The target is a helix-hairpin-helix DNA-binding motif class 1 domain-containing protein from Colwelliaceae, and the sequence here may be just one domain of it. The site is a mostly helical surface with adjoining loops, and the binder is an antibody Fv.

Target sequence: MKILQPSLLAFALALTPALTTAYANETAAENKQSVEMRVNLNKASATQLSSLKGIGMKKAAAIIEYRDSYGPFKSVAELTNVKGIGEKFLAKNKEYLTL

Starting design: VH: QVQLVESGGGVVRPGRSLRLSCAASGFTFSNYRDNWVRQAPGKGLEWVAYIQKIPARKYYRDSVKGRFTISRDDSKNTLYLQMNSLRTEDTAVYYCARSEEFDPIGDYPHRNIDVWGLGTTVTVSS VL: DIVMTQSPLSLSVTPGEPASISCRSSQSLVSAFGGNKLDWYLQKPGHSPQLLIYLASTRDSGVPDRFSGSGSGTEYTLKISRVEAEDVGVYYCMQNRGYLLTFGQGTKLEIK

Predicted structure:
Amino acid sequence: MKILQPSLLAFALALTPALTTAYANETAAENKQSVEMRVNLNKASATQLSSLKGIGMKKAAAIIEYRDSYGPFKSVAELTNVKGIGEKFLAKNKEYLTL
Amino acid sequence: QVQLVESGGGVVRPGRSLRLSCAASGFTFSNYRDNWVRQAPGKGLEWVAYIQKIPARKYYRDSVKGRFTISRDDSKNTLYLQMNSLRTEDTAVYYCARSEEFDPIGDYPHRNIDVWGLGTTVTVSS
Amino acid sequence: DIVMTQSPLSLSVTPGEPASISCRSSQSLVSAFGGNKLDWYLQKPGHSPQLLIYLASTRDSGVPDRFSGSGSGTEYTLKISRVEAEDVGVYYCMQNRGYLLTFGQGTKLEIK
């Protein structure tokens, strides 16, 4: 009776830490990769720009037309000069945007 | 009534400076972009400078770059052109000109010059 | 800079007859959306310029329908179907594609 219970609990506990560590490392690597995948306002294609939430192909084209007409963006905040893009969008997306 | 009124023109010798002003009225000045366009006597229109929404971007034709500075003061509804190291080739009527930011039909950038001032004359001669 | 070349530079027209003015650009004026970034202005004698046509073919508000614009890429045309006395002045094309705006040389329209 007492030999079966201690062995089962010890075996289950020994496997859990290793699987949790491997799973946490894989999740950390995926999070690290997704954070480093910023959209460059000055180099991005319409397709890349439209991957942002709240940006369809029409707004993506408007961003490209802005930079073609006025030159490269000098700050992420300048994006609010594109019609239909405001401070609310900027607050949600600025961590995913770079120059 | 939408209006742009230039001032500060005059007769000066080469190498001197002038500051042009443009008083805007009848519209929300901060919602628009501004240009200076000039016209030499008997000649065509020549774009000089452009300023984006505050404080962003200033653009100049190459022949005035480093000598002229465009600026605006939204609290005074006024556009400025500081003209330094003036040359005889800068002799012209100078127009203040308002641009829209977007085309009227399709929400895309387009710099329609839709309102022009009356002009102020700058003569640079020895 | 995008160079704009107008022809003719001067034009005399009998009242009621058509007029045609050409504008050529050193680069394509087609935008990312396929729009043609060319505008037309008229400067009447003793007056400031006024916008006539934007985006190659769209008349500004209040411009008579005898004025029409056409063209694409590097070649653009302004047509007046029936010239009237009030149409005298200098016509300018302007490109709106590049960072810097540039005008054509102007076309002076006179009545015979």
């Amino acid at each position: 009776m007492k030999i079966l219970q201690p062995s089962l609990l010890a075996f289950a506990l020994a496997l859990t830490p290793a699987l949790t560590t491997a799973y946490a490392n894989e999740t950390a690597a995926e999070n690290k990769q997704s954070v480093e995948m910023r959209v460059n306002l000055n180099k991005a294609s319409a397709t890349q720009l439209s991957s942002l939430k709240g940006i369809g192909m029409k707004k993506a084209a408007a961003i490209i037309e802005y930079r073609d007409s006025y030159g490269p963006f000098k700050s992420v905040a300048e994006l609010t000069n594109v019609k239909g893009i405001g401070e609310k969008f900027l607050a949600k997306n600025k961590e995913y945007l770079t120059l | 009534q939408v209006q742009l009124v230039e001032s500060g023109g005059g007769v000066v010798r080469p190498g001197r400076s002038l500051r042009l002003s443009c008083a805007a009225s009848g519209f929300t000045f901060s919602n628009y972009r501004d240009n200076w366009v000039r016209q030499a006597p008997g000649k065509g229109l020549e774009w000089v400078a452009y300023i984006q929404k505050i404080p962003a971007r200033k653009y100049y034709r190459d022949s005035v770059k480093g000598r002229f500075t465009i600026s605006r003061d939204d609290s005074k509804n006024t556009l400025y052109l500081q003209m330094n190291s003036l040359r005889t080739e800068d002799t012209a009527v100078y127009y203040c000109a308002r641009s829209e930011e977007f085309d009227p039909i399709g929400d895309y950038p387009h710099r329609n010059i839709d309102v022009w001032g009356l002009g102020t004359t700058v003569t640079v001669s020895s | 800079d995008i160079v704009m070349t107008q022809s003719p530079l001067s034009l005399s027209v009998t009242p009621g007859e058509p007029a045609s003015i050409s504008c050529r650009s050193s680069q394509s004026l087609v935008s990312a959306f396929g729009g043609n970034k060319l505008d037309w202005y008229l400067q009447k004698p003793g007056h400031s310029p006024q916008l006539l046509i934007y985006l190659a073919s769209t008349r500004d508000s209040g411009v008579p329908d005898r004025f029409s614009g056409s063209g694409s890429g590097t070649e653009y045309t302004l047509k007046i179907s029936r010239v009237e006395a009030e149409d005298v002045g200098v016509y300018y094309c302007m490109q709106n594609r590049g960072y810097l705006l540039t005008f054509g040389q102007g076309t002076k329209l006179e009545i015979k």

On the target, a helix carries Lys58, the acidic Glu65 and Asp68, and the aromatic Tyr66 and Tyr70. Beyond it lie Pro72, Lys74, Glu78 and Lys83. Binder residues are marked heavy or light, and all others belong to the target. Numbering runs sequentially along each chain, not by an antibody scheme.

All structures here, and the binding outcomes drawn from them, are computed rather than measured. Each mutant is built on the best design so far and compared with it.

## Light R97N

Q: Does the light R97N substitution tend to improve or spoil binding?

A: It is predicted to spoil it. Light Arg97, in CDR-L3, forms salt bridges with Glu65 and Asp68 and packs against Asp68. The mutant cannot be placed reliably, but a short, neutral asparagine is probably a poor replacement for a long, positive side chain facing two acids.

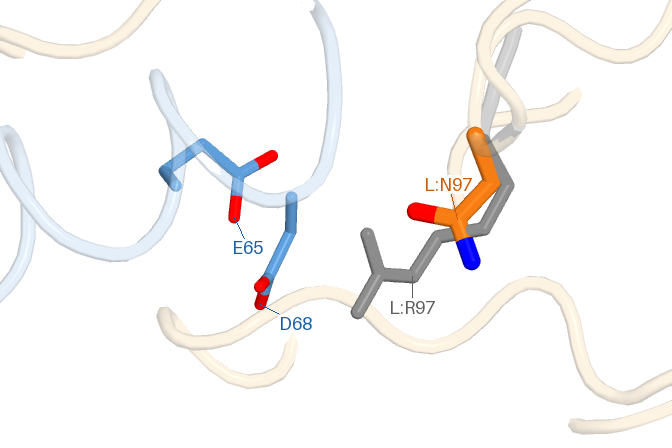
Light R97N beside target Glu65 and Asp68, with the old side chain in gray, the new one in orange and target residues in blue. The close-ups each come from a single predicted structure, whose polar contacts are dashed; only those that persist from model to model count as bonds in the text.

## Heavy R57I / light Y99M

Q: Would heavy R57I / light Y99M tighten or loosen the grip on the target?

A: Loosen it, the prediction says. Heavy Arg57, in CDR-H2, hydrogen-bonds to the backbone of Tyr70 and Pro72, rests against Lys74 and pairs with Glu78. Light Tyr99 lies against Tyr70 and Gly71. Isoleucine cannot supply arginine's polar contacts, but with two substitutions and no trustworthy pose, the blame cannot be divided.

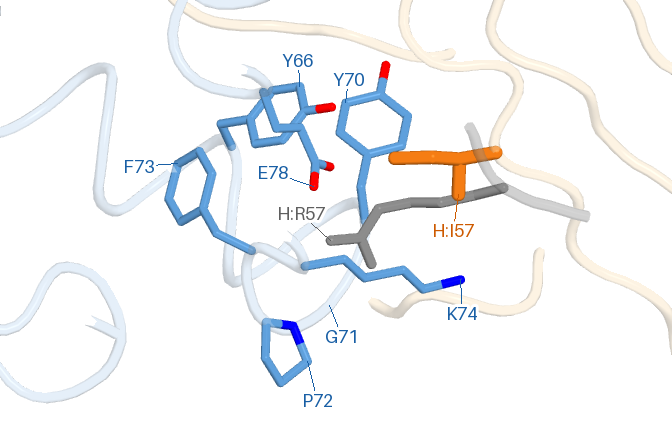
Heavy R57I with target residues including Tyr70, Pro72, Lys74 and Glu78.

## Heavy R57N

Q: Does heavy R57N alone make the antibody bind better?

A: No, it is predicted to bind worse. Asparagine can donate hydrogen bonds, but it lacks the charge and length that let heavy Arg57 link Glu78 with the target's backbone. The mutant's placement is uncertain, though polarity alone seems insufficient here.

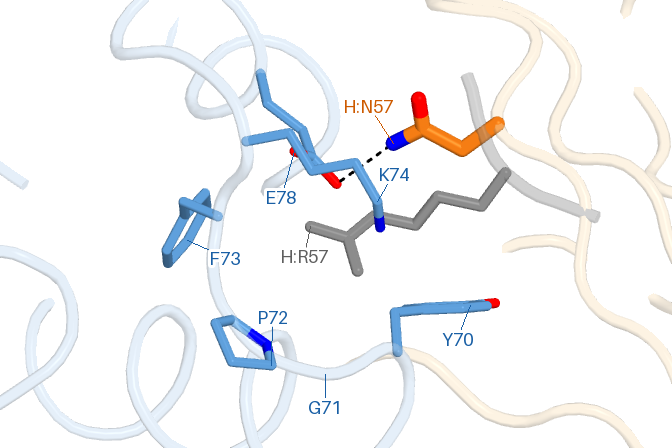
Heavy R57N with target Tyr70 through Lys74, and Glu78.

## Heavy G106T

Q: Can heavy G106T be regarded as beneficial for engaging the target?

A: Yes, it is predicted to be beneficial, and it is carried forward. Neither residue at this CDR-H3 position keeps steady contact with the target, but the pose shifts. Heavy Arg33 gains a hydrogen bond to the Ser69 backbone, while heavy Pro109 and light Lys37 lose their contacts with Glu65. Replacing a flexible glycine may restrict the loop's shape, though the contacts alone do not explain the gain.

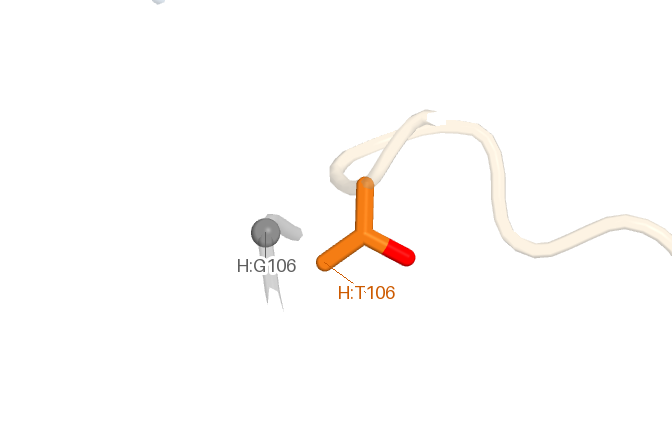
Heavy G106T, with no target residue near enough to draw.

## Heavy R33G/Y59V / light G98L

Q: Does heavy R33G/Y59V / light G98L tend to improve or spoil binding?

A: It is predicted to spoil it badly. Beforehand, heavy Arg33 bonds to the Ser69 backbone, heavy Tyr59 both packs against Tyr70 and bonds to its backbone, and light Gly98 grazes Asp68. No dependable pose emerges afterward. Glycine and valine side chains cannot make those bonds, and leucine may crowd Asp68, so any of the three could contribute.

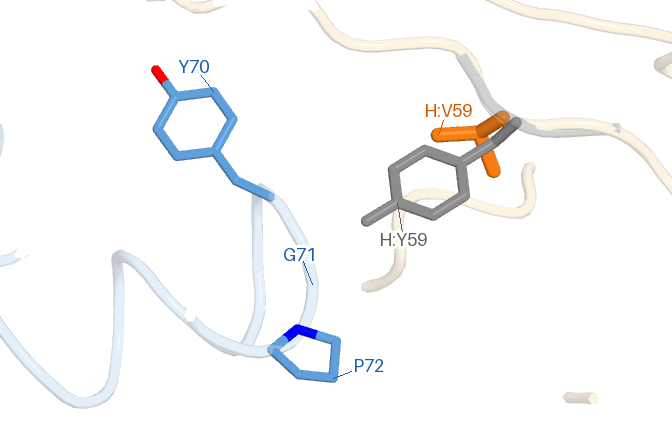
Heavy Y59V, laid onto the earlier design's pose, with target Tyr70, Gly71 and Pro72.

## Heavy F102Y

Q: Would heavy F102Y tighten or loosen the grip?

A: Loosen it, as modelled. In the current pose, heavy Phe102 lies against Glu65 and Ser69 and bonds through its backbone to Tyr70. Tyrosine keeps all this and adds a hydrogen bond to Glu65, but heavy Arg33 loses its bond to Ser69. The new bond may not repay that loss, or the cost of taking a hydroxyl out of water.

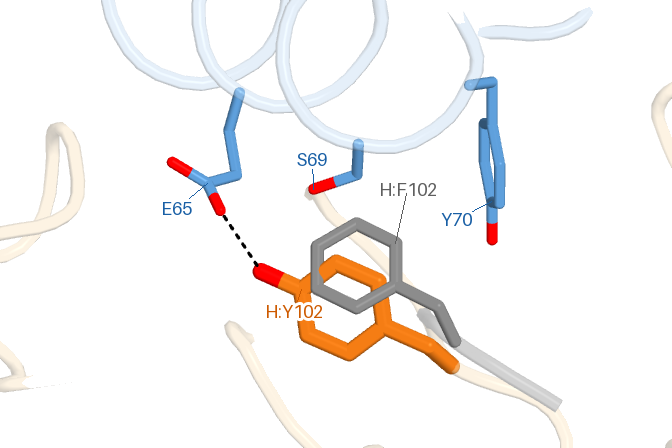
Heavy F102Y with target Glu65, Ser69 and Tyr70.

## Heavy P109I/R111F

Q: Does heavy P109I/R111F make the antibody bind better?

A: Yes, predicted binding goes up sharply, and both substitutions are kept. Heavy Pro109 has no steady contact at this stage, whereas isoleucine packs against Glu65, Tyr66, Ser69 and Tyr70 and bonds through its backbone to Glu65. Heavy position 111 trades arginine's bond to the Ser69 backbone for phenylalanine packing against Tyr70. Salt bridges also form from heavy Asp107 to Lys58 and from light Lys37 to Glu65.

Hydrophobic side chains plausibly suit the target's two tyrosine rings, and replacing proline frees a backbone NH for bonding. Neither substitution is tested alone, so the credit belongs to the pair.

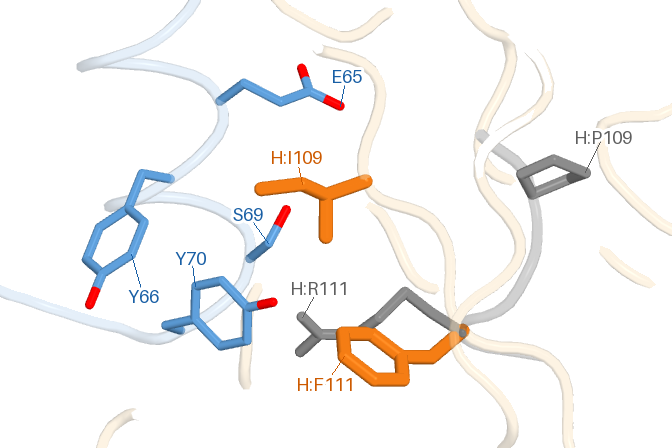
Heavy P109I/R111F, with the old binder laid onto the new pose, beside target Glu65, Tyr66, Ser69 and Tyr70.

## Heavy F102P/I105D / light G35V

Q: Can heavy F102P/I105D / light G35V be regarded as beneficial?

A: Yes, the computed effect is beneficial, and all three are carried forward. None of these positions steadily touches the target just before or after the change, so direct contacts offer no explanation. Proline and valine might stiffen their loops, and aspartate might suit a water-exposed spot.

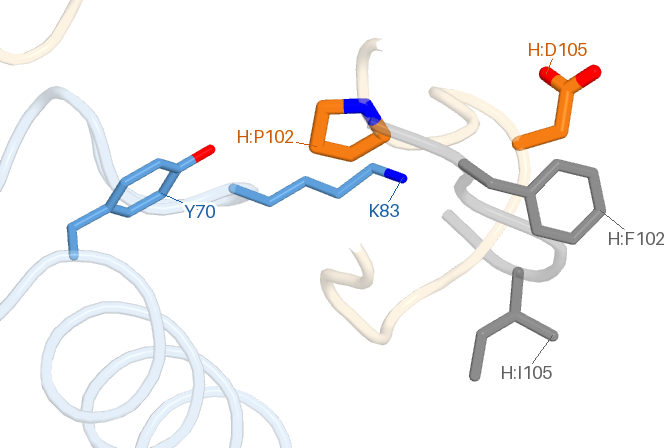
Heavy F102P/I105D, with the old binder laid onto the new pose, beside target Tyr70 and Lys83.

## Heavy Q52N/T106P / light A32Y

Q: Does heavy Q52N/T106P / light A32Y tend to improve or spoil binding?

A: It is expected to spoil it severely. Heavy position 52 still packs against Tyr70, and heavy position 106 keeps the backbone bond it now makes to Lys83. Light Ala32, however, nestles against Ala61, Ile64 and Glu65, with a backbone bond to Glu65, while tyrosine meets only Ala46 and Ala61. Heavy Pro55 also leaves Tyr66 and Tyr70, and heavy Arg57 loses its bond to Tyr70. The new ring may be too bulky for this helix face, though its effect is not isolated.

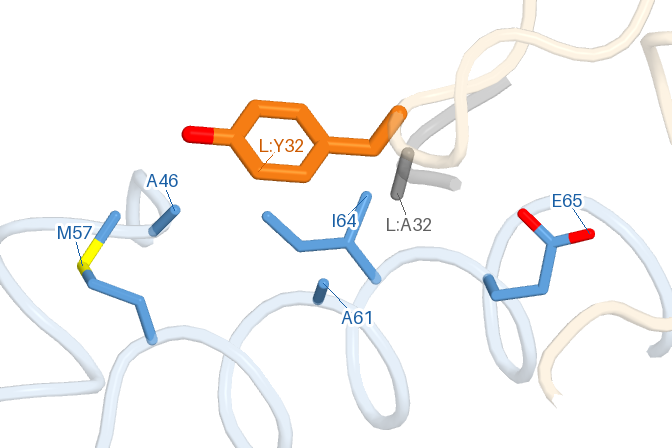
Light A32Y with target Ala46, Met57, Ala61, Ile64 and Glu65.

## Heavy I109L

Q: Would heavy I109L tighten or loosen the grip?

A: Likely neither, by prediction, so isoleucine stays. Leucine keeps the backbone bond to Glu65 and the packing against Glu65, Ser69 and Tyr70, missing only Tyr66. Either branched hydrophobic side chain appears to fill the space adequately.

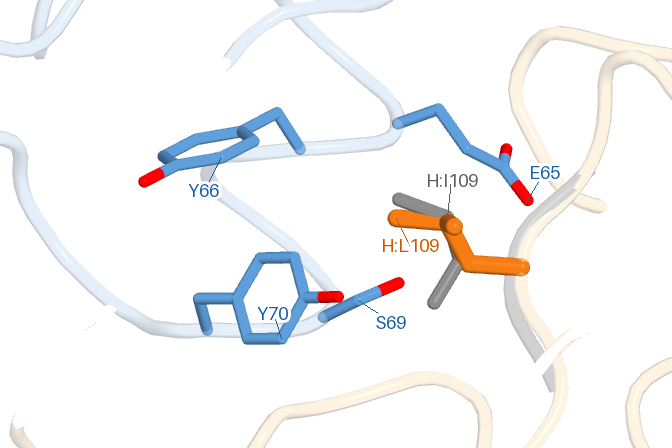
Heavy I109L with target Glu65, Tyr66, Ser69 and Tyr70.

## Heavy P55T

Q: Does heavy P55T make the antibody bind better?

A: No, predicted binding stays about the same, and proline remains. Heavy Pro55 rests on Tyr66 and Tyr70, whereas threonine only brushes Tyr66, Glu78 and Asn81. Light Tyr99 also loses its packing against Tyr70, but heavy Ile54 comes into contact with that residue, which may compensate.

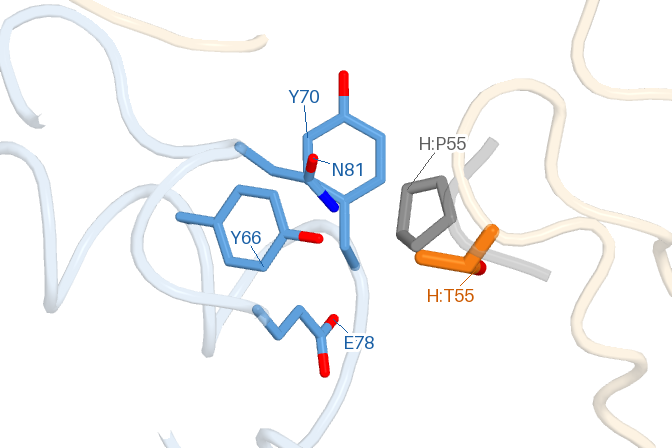
Heavy P55T with target Tyr66, Tyr70, Glu78 and Asn81.

## Heavy R57V / light K37Y/R97Y

Q: Can heavy R57V / light K37Y/R97Y be regarded as beneficial?

A: No, it is predicted to be highly detrimental. Each original residue forms a salt bridge: heavy Arg57 with Glu78, light Lys37 with Glu65, and light Arg97 with Asp68. The mutant has no reliable pose to inspect, but stripping these acids of their positive partners is a likely cause.

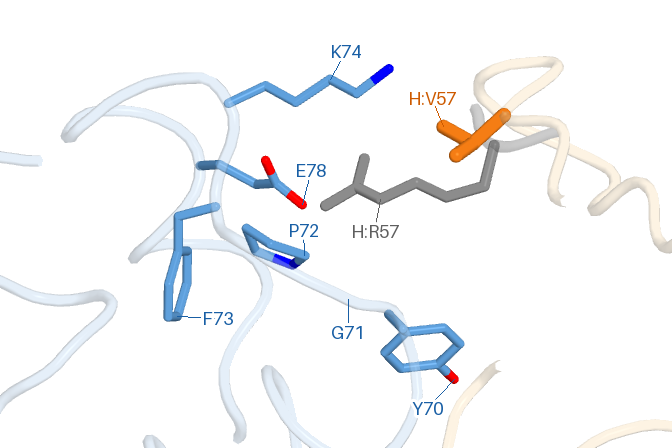
Heavy R57V, laid onto the earlier design's pose, with target Tyr70 through Lys74, and Glu78.

## Heavy R33N/A56Y

Q: Does heavy R33N/A56Y tend to improve or spoil binding?

A: It spoils predicted binding by a wide margin. Heavy Arg33 bonds to the Ser69 backbone and heavy Ala56 skims Lys74, while neither replacement holds a steady contact. The pose shifts, taking heavy Pro55 off both target tyrosines and breaking the bond from heavy Arg57 to Tyr70. New contacts, including a bond from heavy Gln52 to Tyr70, apparently cannot make up the difference. Either substitution could be responsible.

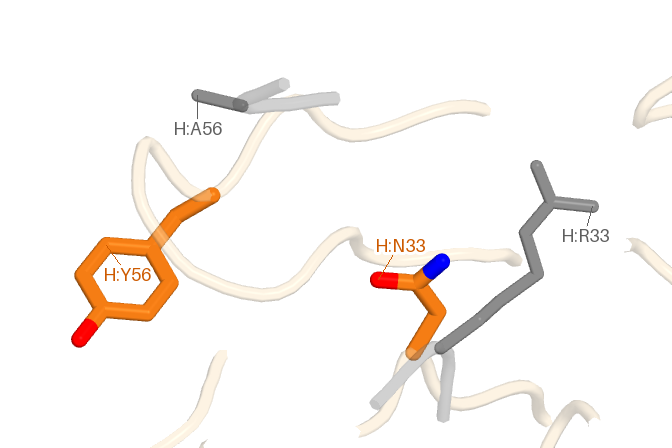
Heavy R33N/A56Y, with the old binder laid onto the new pose and no target residue near enough to draw.

## Heavy P104K

Q: Would heavy P104K tighten or loosen the grip?

A: Probably neither, as modelled, and it is not kept. Heavy Pro104 bonds through its backbone to Lys83, which the new lysine only grazes. That bond seems dispensable, and the flexible lysine may simply keep its charge away from the target's.

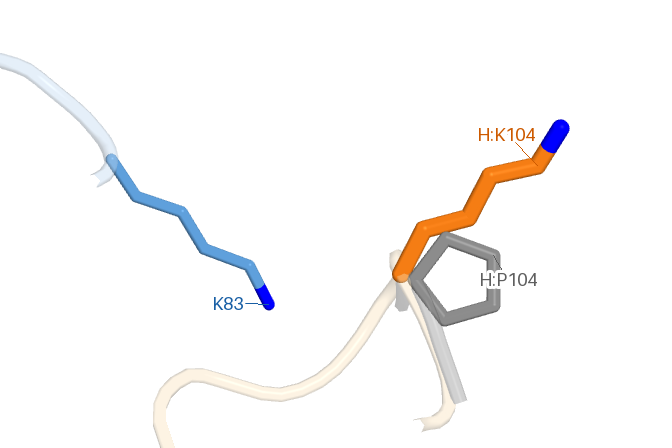
Heavy P104K with target Lys83.

## Light A32V

Q: Does light A32V make the antibody bind better?

A: No, computed binding is about the same, so alanine stays. Valine still sits against Ala61, Ile64 and Glu65, although the backbone bond to Glu65 is gone. There appears to be room for a slightly larger nonpolar side chain, but no reward for it.

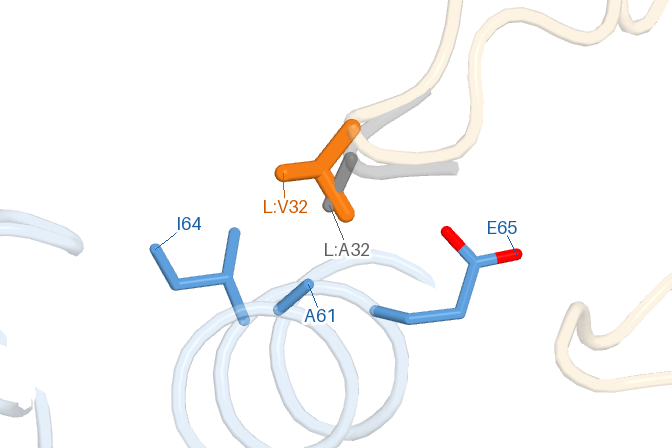
Light A32V with target Ala61, Ile64 and Glu65.

## Heavy P55R / light R97E

Q: Can heavy P55R / light R97E be regarded as beneficial?

A: No, the predicted effect is strongly detrimental. At light position 97, a salt bridge with Asp68 gives way to two neighboring negative charges. Heavy Arg55 packs against Glu78 instead of the tyrosines, and other contacts rearrange, with heavy Ile109 leaving Tyr66. Charge repulsion is a reasonable suspect, since light R97N also fares worse while heavy P55T is tolerated, but the new arginine may contribute too.

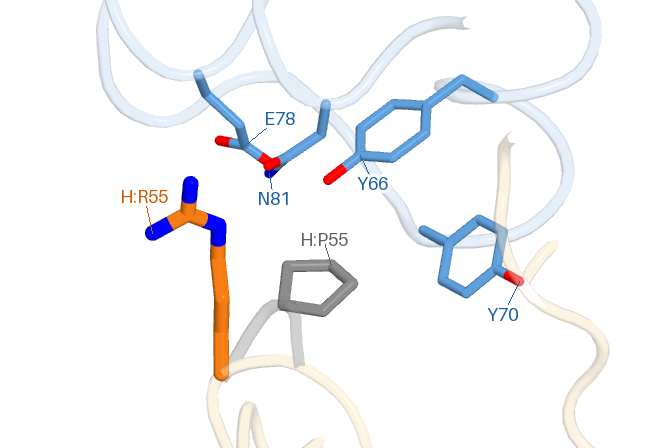
Heavy P55R with target Tyr66, Tyr70, Glu78 and Asn81.

## Heavy Y59E / light F33E/Y99L

Q: Does heavy Y59E / light F33E/Y99L tend to improve or spoil binding?

A: It is predicted to spoil it greatly. Heavy Glu59 loses tyrosine's packing and hydrogen bond with Tyr70. Light Glu33 keeps phenylalanine's contacts with Ala61, Ala62 and Glu65 and adds a backbone bond, but puts a negative charge beside Glu65. Light Leu99 still meets Tyr70 and Gly71, yet loses Pro72 and a backbone bond with Asp68. Elsewhere, heavy Tyr32 picks up Tyr70, while CDR-H3 loses polar links to Lys58, Glu65 and Lys83. Lost aromatic contacts and repulsion probably act together.

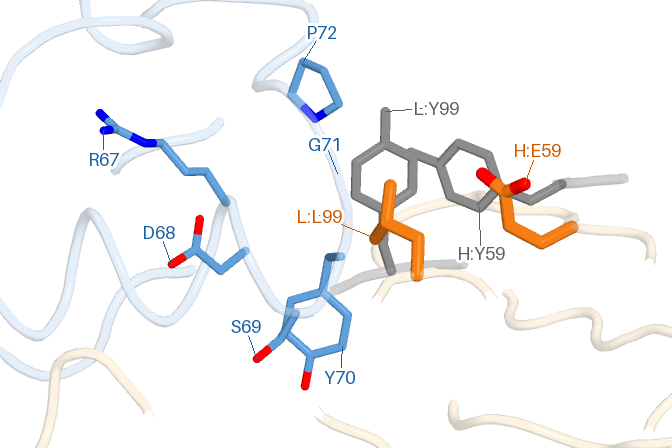
Heavy Y59E and light Y99L with target Arg67 through Pro72.

## The best design and its interface

The best design overall carries heavy F102P/I105D/G106T/P109I/R111F / light G35V. It is predicted to bind far better than the start, with a confidently modelled interface.

Final design: VH: QVQLVESGGGVVRPGRSLRLSCAASGFTFSNYRDNWVRQAPGKGLEWVAYIQKIPARKYYRDSVKGRFTISRDDSKNTLYLQMNSLRTEDTAVYYCARSEEPDPDTDYIHFNIDVWGLGTTVTVSS VL: DIVMTQSPLSLSVTPGEPASISCRSSQSLVSAFGVNKLDWYLQKPGHSPQLLIYLASTRDSGVPDRFSGSGSGTEYTLKISRVEAEDVGVYYCMQNRGYLLTFGQGTKLEIK

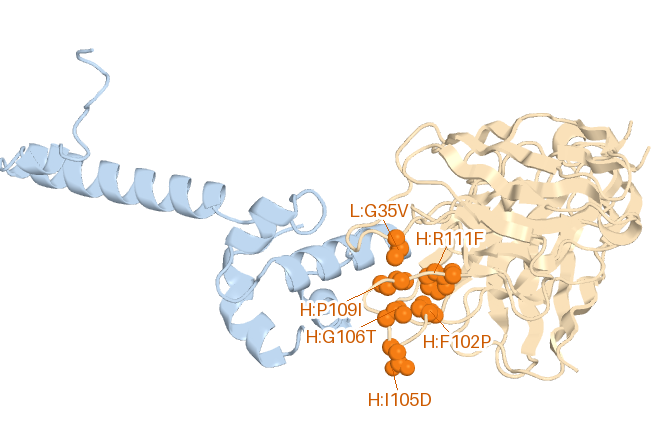
The whole final complex, with the target in pale blue, the binder in pale orange and side chains that differ from the start as orange spheres.

The predictions favor hydrophobic cover for the target's Tyr66 and Tyr70: isoleucine or leucine at heavy 109 together with phenylalanine at heavy 111, supported by heavy Tyr59 and light Tyr99. Near Ala61, they favor a small nonpolar residue at light 32 beside the aromatic light Phe33.

They also favor a positive partner for each acid, with heavy Arg57 facing Glu78, light Arg97 facing Asp68 and light Lys37 facing Glu65. Single substitutions support the two arginines. The evidence for the lysine, and for heavy Arg33 at the Ser69 backbone, is less direct. Heavy 55 tolerates threonine and heavy 104 tolerates lysine, while loop positions with no side-chain contact, such as heavy 106, can still matter.

The predictions argue against shortening or neutralizing those arginines, placing acids near Glu65 or Asp68, and removing the binder's tyrosines around Tyr70. A bulky ring at light 32 is probably best avoided too.